The target is a NifU-like protein from Bacillota.

Target sequence: MENIDIIQQIKDTLDKIRPFIVRDGGDIEFSRFDEKSGIVYIKFLGACVGCGMIDDTLSLGISTILQEEVPGVTKVEIDPDSIPPAINDFNFEDLN

Starting antibody Fv, with each chain numbered sequentially: VH: QVQLQQSGPELVRPGASVKISCKASGYTKRFRIFNWVKQRPGQGLEWIGWILERFDETKYNEKFKGKATLTVDKSSSTAFMQLSSLTSEDSAVYFCATLGDRYLDYWGQGTTVTVSS VL: DIVMTQAAFSNPVTLGTSASISCRSSKSIEASFGQILLYWYLQRPGQSPQLLIYRVSNRASGVPDRFSGSGSGTDFALRISRVEAEDVGVYYCGQASPHSTTFGTGTKLELK

All the structures and binding effects here come from computation, and none has been measured.

## Candidate 1

Suppose the starting design carries heavy-chain L52->R, L99->V and D101->E, plus light-chain S32->Y. Does it become a poorer binder?

Prediction: Yes, a much poorer one. The starting design remains the current lead.

In the lead, heavy-chain L52 rests against target I65, L99 grazes target T57, and D101 sits near the like-charged target D55. Light-chain S32 hydrogen-bonds to target S63 and the backbone of V76. Arginine brings charge to a greasy contact, and tyrosine may be too large for the serine's spot. The variant cannot be placed reliably, though, so both explanations are guesses.

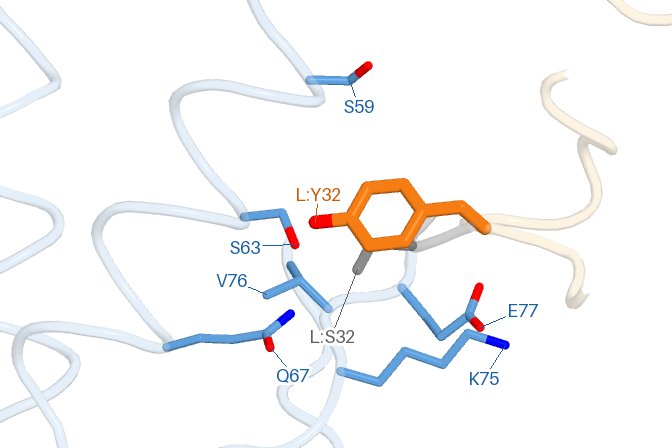
Light-chain S32->Y overlaid on the lead's pose near target S63, V76 and E77, with the old side chain gray, the new one orange and target residues blue. Each close-up shows one of several predicted models, with close polar atoms joined by dashes; some don't hold up in repeat predictions, and the text doesn't count them.

## Candidate 2

With heavy-chain F31->W and F55->V, plus light-chain S32->D and Y39->W, does the antibody gain or lose affinity?

Prediction: It loses affinity, and the lead stays.

Heavy-chain F31 and F55 share a hydrophobic patch around target F20 and I65. Tryptophan could crowd that patch while valine underfills it. Light-chain Y39 hydrogen-bonds to target D56, and tryptophan lacks its hydroxyl; aspartate at light-chain 32 adds charge against an acidic target. With no dependable pose, the blame cannot be divided.

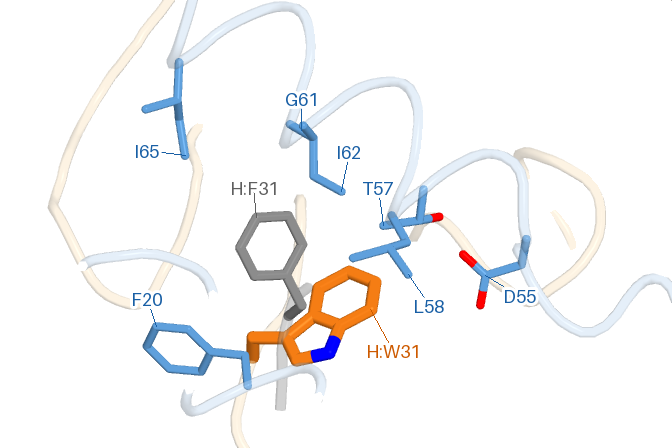
Heavy-chain F31->W overlaid on the lead's pose, among target F20, L58, G61 and I65.

## Candidate 3

Would a variant with heavy-chain E57->I outcompete the current lead for the target?

Prediction: Yes, plausibly it would. It becomes the current lead.

The glutamate, in CDR-H2, sits close to target E68, one negative charge beside another. Isoleucine lies against both E68 and target I65. The gain probably comes from removing a repulsion while extending the hydrophobic contact. CDR-H1 also adjusts: heavy-chain R30 reaches target T57 and L58, and F31 trades L58 for T57.

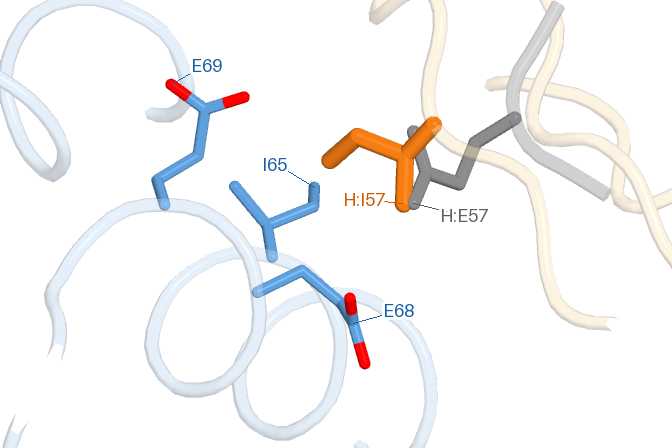
Heavy-chain E57->I beside target I65, E68 and E69.

## Candidate 4

Does light-chain P98->T help or hurt?

Prediction: Neither, so the proline stays.

This CDR-L3 residue lies along a target helix, touching L60, S63, T64 and Q67. Threonine keeps all of these except L60, which light-chain L37 also lets go. A similarly compact side chain apparently covers the surface well enough.

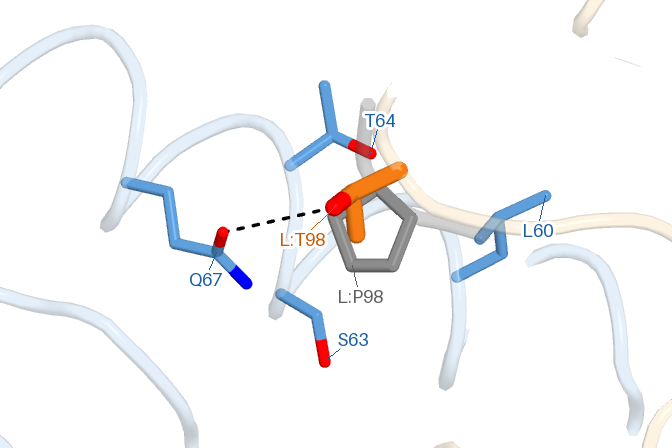
Light-chain P98->T beside target L60, S63, T64 and Q67.

## Candidate 5

Suppose we introduce heavy-chain F55->Y with light-chain S32->G, F33->R and R55->G. Is the result a poorer binder?

Prediction: Yes, far poorer. The lead is unchanged.

Light-chain F33 nestles among target I42, F44, I54, I62, V76 and I78, a hydrophobic pocket that should be inhospitable to arginine. Glycine at light-chain 55 also removes a salt bridge to target D56. The other changes look milder: light-chain S32 only skims the target in this lead, and heavy-chain F55 merely gains a hydroxyl. The pocket is a natural suspect, but no trustworthy pose emerges to support that.

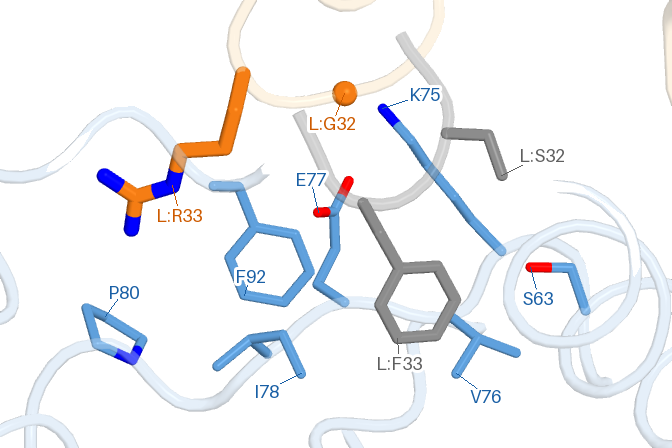
Light-chain F33->R and S32->G overlaid on the lead's pose, near target S63, V76, E77 and I78.

## Candidate 6

Does the combination of heavy-chain F31->Y, F55->I and R102->E gain or lose affinity?

Prediction: It loses a great deal, and is set aside.

As in candidate 2, both phenylalanines facing target F20 and I65 change together, and the binding pose becomes uncertain. Tyrosine adds a polar group to the patch, and isoleucine gives up a flat ring. Meanwhile, heavy-chain R102 lies at the fringe of target D55 and D56, where glutamate could be repelled. Any of these may contribute.

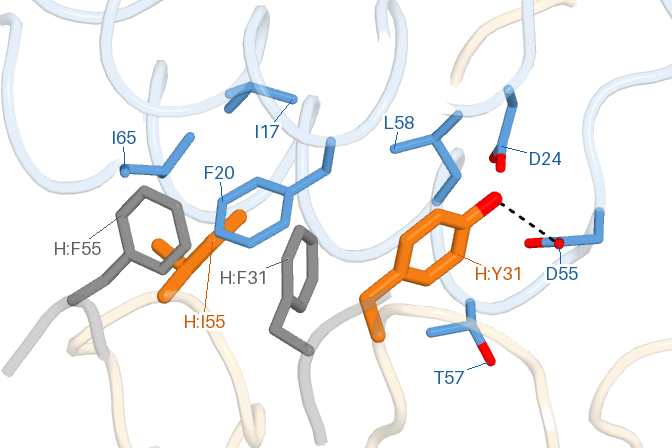
Heavy-chain F31->Y and F55->I with target F20, T57, L58 and I65.

## Candidate 7

Would the heavy-chain I33->K variant outcompete the current lead?

Prediction: No, plausibly it would lose. The isoleucine stays.

I33, in CDR-H1, presses against target L60, whereas lysine hardly reaches it. Nearby, heavy-chain K29 loses a backbone hydrogen bond to target R23, and R30 loses target L58. A new backbone hydrogen bond from light-chain P98 to target T64 does not appear to compensate. The target is acidic overall, but this spot seems to prefer a nonpolar partner.

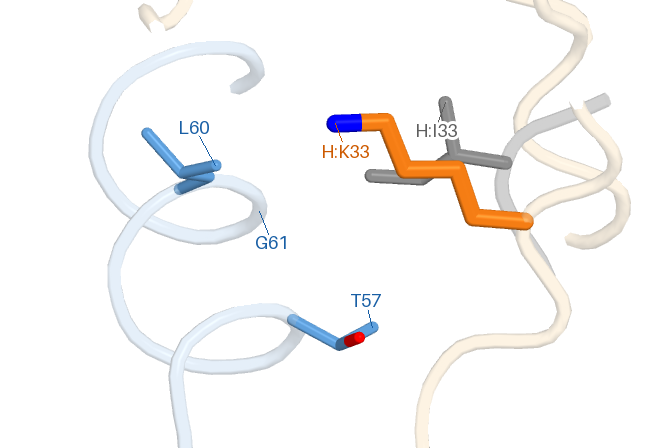
Heavy-chain I33->K near target T57, L60 and G61.

## Candidate 8

Does light-chain P98->S help or hurt?

Prediction: Neither, and the lead keeps its proline.

Serine gives up target L60, stays against S63 and T64, and forms hydrogen bonds with Q67 and, through the backbone, T64. Contacts around heavy-chain CDR-H1 shuffle in both directions. The polar gains may simply offset the lost packing, a reminder that extra hydrogen bonds need not improve a design.

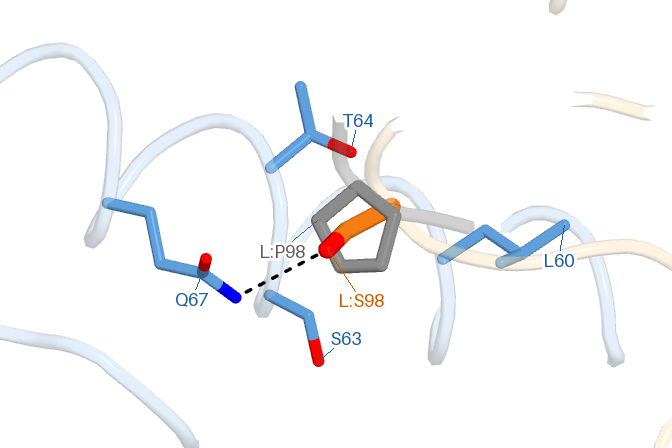
Light-chain P98->S beside target L60, S63, T64 and Q67.

## Candidate 9

Suppose heavy-chain I33->F arrives with light-chain E30->L and Q35->I. Does the antibody become a poorer binder?

Prediction: No, a better one. All three substitutions enter the current lead.

Phenylalanine keeps the contact with target L60 and extends along the helix to G61 and T64; glycine's missing side chain may leave room for the ring. Light-chain Q35 has no lasting contact in the previous lead, but isoleucine finds target I54. Light-chain 30 stays off the interface either way. Heavy-chain R102 also gains a backbone hydrogen bond with target D56. Broader hydrophobic coverage is a reasonable explanation, although the credit belongs to the group.

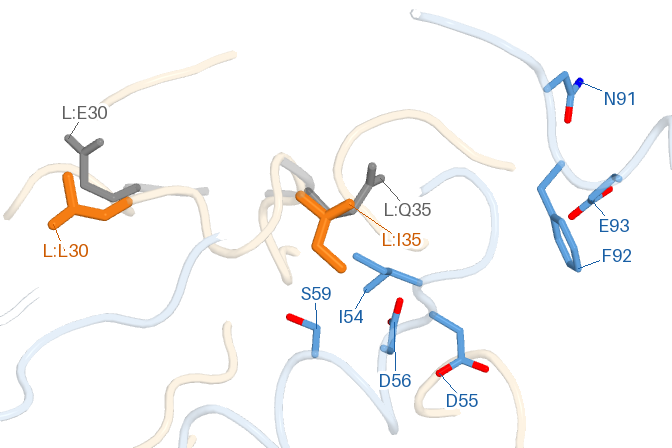
Light-chain Q35->I and E30->L, with target I54, D55, D56 and S59.

## Candidate 10

With heavy-chain L99->R and D101->M, plus light-chain F33->L and Y39->N, is affinity gained or lost?

Prediction: It is lost, by a wide margin. The lead holds.

The heavy-chain residues only brush the target around T57, while the light-chain pair is closely engaged. Leucine is hydrophobic but may not fill the pocket that light-chain F33 occupies, and asparagine is probably too short to reach target D56 as Y39 does. These remain inferences from the lead, since the variant has no convincing pose.

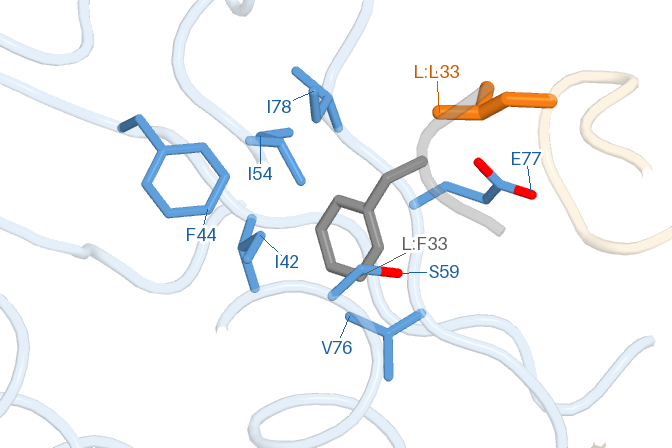
Light-chain F33->L overlaid on the lead's pose, among target I42, F44, I54, V76 and I78.

## Candidate 11

Would heavy-chain L99->N, D101->E and R102->H, together with light-chain G34->S, outcompete the current lead?

Prediction: Yes, plausibly. This candidate becomes the current lead.

In CDR-H3, N99 settles against target T57, which leucine only grazes, while E101 remains peripheral. Histidine gives up the arginine's salt bridge to target E93 and backbone hydrogen bond to D56. Neighboring heavy-chain Y103 now makes a backbone hydrogen bond to D56 and leans on L60. Light-chain S34 gains a backbone hydrogen bond to target E77, and S32 closes in on V76, though light-chain H99 loses its bond to target Q67.

The loops may simply seat better, but no substitution is isolated. Heavy-chain D101->E also appears in candidate 1, showing how little a group's outcome says about each member.

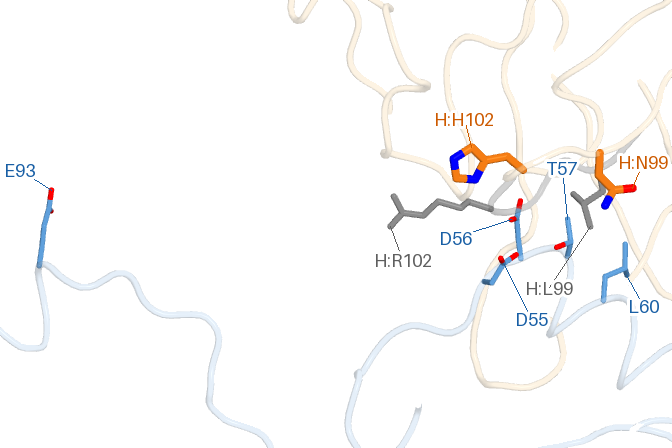
Heavy-chain R102->H and L99->N near target D55, D56, T57, L60 and E93.

## Candidate 12

Does light-chain A31->G help or hurt?

Prediction: Neither. The alanine is retained.

Both residues make only glancing contact with target K75 and E77. Although this position is in CDR-L1, close to the pocket-filling light-chain F33, its methyl group seems to contribute little.

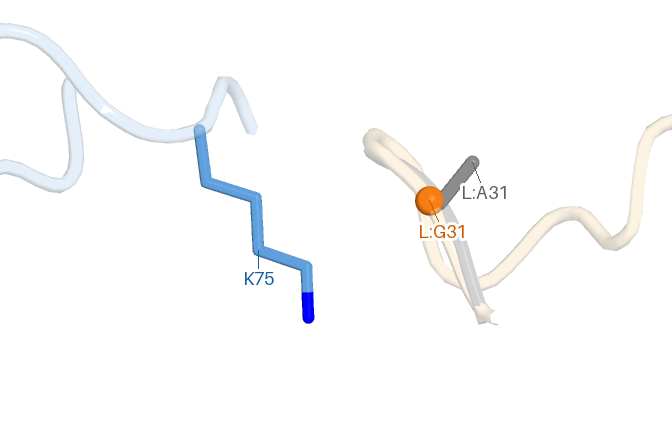
Light-chain A31->G near target K75.

## Candidate 13

Suppose heavy-chain R32->S is present. Is the antibody a poorer binder?

Prediction: No, about as good as before, and the lead stands.

Neither arginine nor serine makes sustained contact with the target. Heavy-chain F31 and F33 on either side do, so sitting in a binding loop does not by itself make a side chain important.

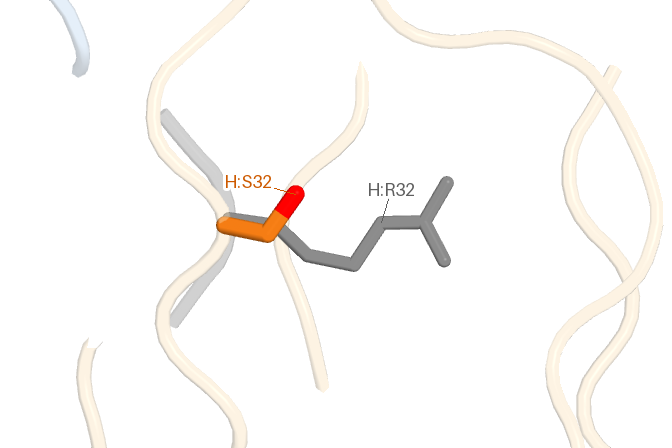
Heavy-chain R32->S, with no target residue close enough to be drawn.

## Candidate 14

Does a variant with heavy-chain R30->A and light-chain A60->L and T101->A gain or lose affinity?

Prediction: Neither; affinity is about the same, and nothing carries forward.

Heavy-chain R30 forms salt bridges with target D24 and D55, and alanine keeps only its contact with F20. Heavy-chain K29 then pairs with D55, perhaps making up the difference. Both light-chain positions stay clear of the target before and after.

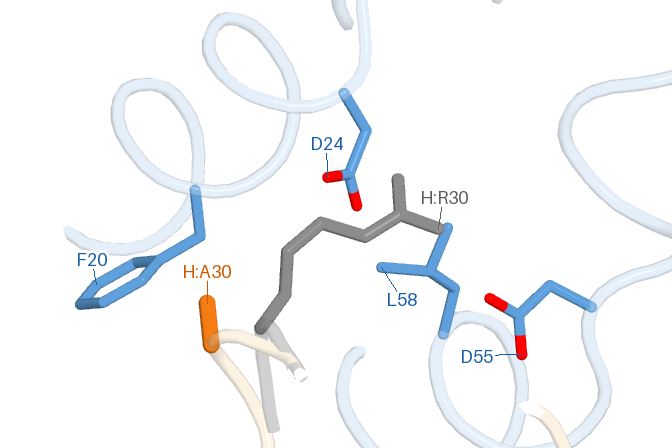
Heavy-chain R30->A near target F20, D24, D55 and L58.

## Candidate 15

Would heavy-chain R30->Y and G100->L, with light-chain Y54->R and P98->L, outcompete the current lead?

Prediction: Plausibly not; they look evenly matched, so the lead stays.

Tyrosine exchanges the arginine's salt bridges for packing against target I21, D24, D55 and L58, with backbone hydrogen bonds to R23 and D24. Light-chain framework position 54 goes from skimming target D56 to forming a salt bridge with it. On the other side, heavy-chain L100 loses glycine's faint contact with target T57, and light-chain L98 drops target L60 and S63. The gains and losses may cancel.

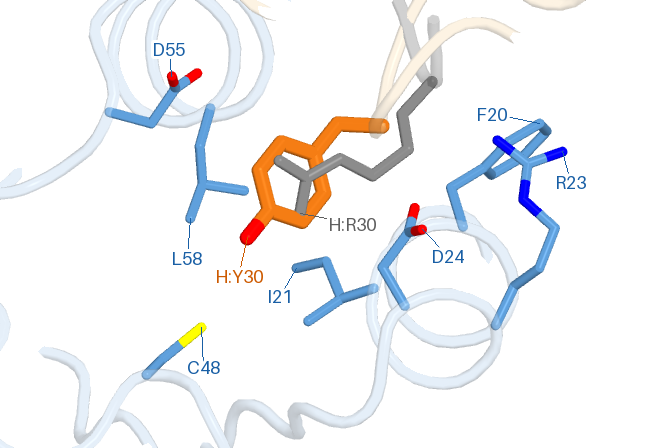
Heavy-chain R30->Y among target F20, I21, R23, D24, D55 and L58.

## What the target wants

Candidate 11 is the best design overall, predicted to bind far better than the start, with moderate confidence in its modelled interface. It carries heavy-chain I33->F, E57->I, L99->N, D101->E and R102->H, and light-chain E30->L, G34->S and Q35->I.

Final sequence: VH: QVQLQQSGPELVRPGASVKISCKASGYTKRFRFFNWVKQRPGQGLEWIGWILERFDITKYNEKFKGKATLTVDKSSSTAFMQLSSLTSEDSAVYFCATNGEHYLDYWGQGTTVTVSS VL: DIVMTQAAFSNPVTLGTSASISCRSSKSILASFSIILLYWYLQRPGQSPQLLIYRVSNRASGVPDRFSGSGSGTDFALRISRVEAEDVGVYYCGQASPHSTTFGTGTKLELK

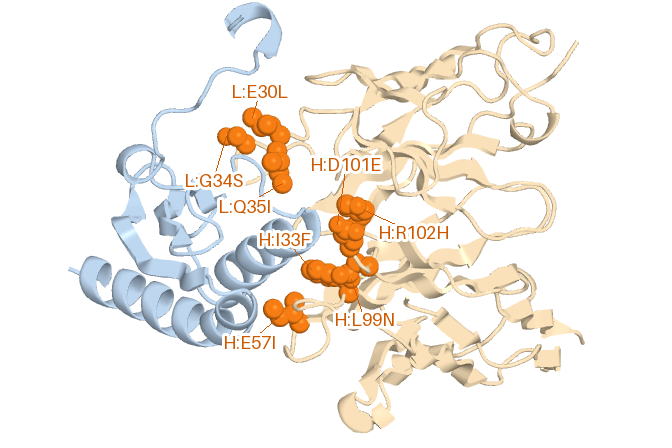
The whole final complex, with the target pale blue, the binder pale orange and side chains that differ from the start as orange spheres.

The predictions favor broad hydrophobic coverage of the target's helices: aromatic rings at heavy-chain 31 and 55 over target F20 and I65, another at heavy-chain 33 against L60 and G61, and nonpolar side chains at heavy-chain 52 and 57 beside I65. Heavy-chain W50 and Y103 extend this to target T64 and L60. They also favor keeping light-chain F33 in the pocket lined by target I42, F44, I54, I62, V76 and I78.

Polar contacts complete the modelled interface. Target D56 takes a hydrogen bond from light-chain Y39 and a salt bridge from light-chain R55, target E68 pairs with heavy-chain K59, and CDR-L1 hydrogen-bonds to the strand at target V76 and E77. There appears to be latitude at heavy-chain 30 and 32 and light-chain 31 and 98.

The clearest things to avoid are glutamate at heavy-chain 57, beside target E68, and lysine at heavy-chain 33, against target L60. Replacing heavy-chain F31 or F55, or light-chain F33 or Y39, also looks risky: every such candidate is predicted to bind worse, though each carries other substitutions too.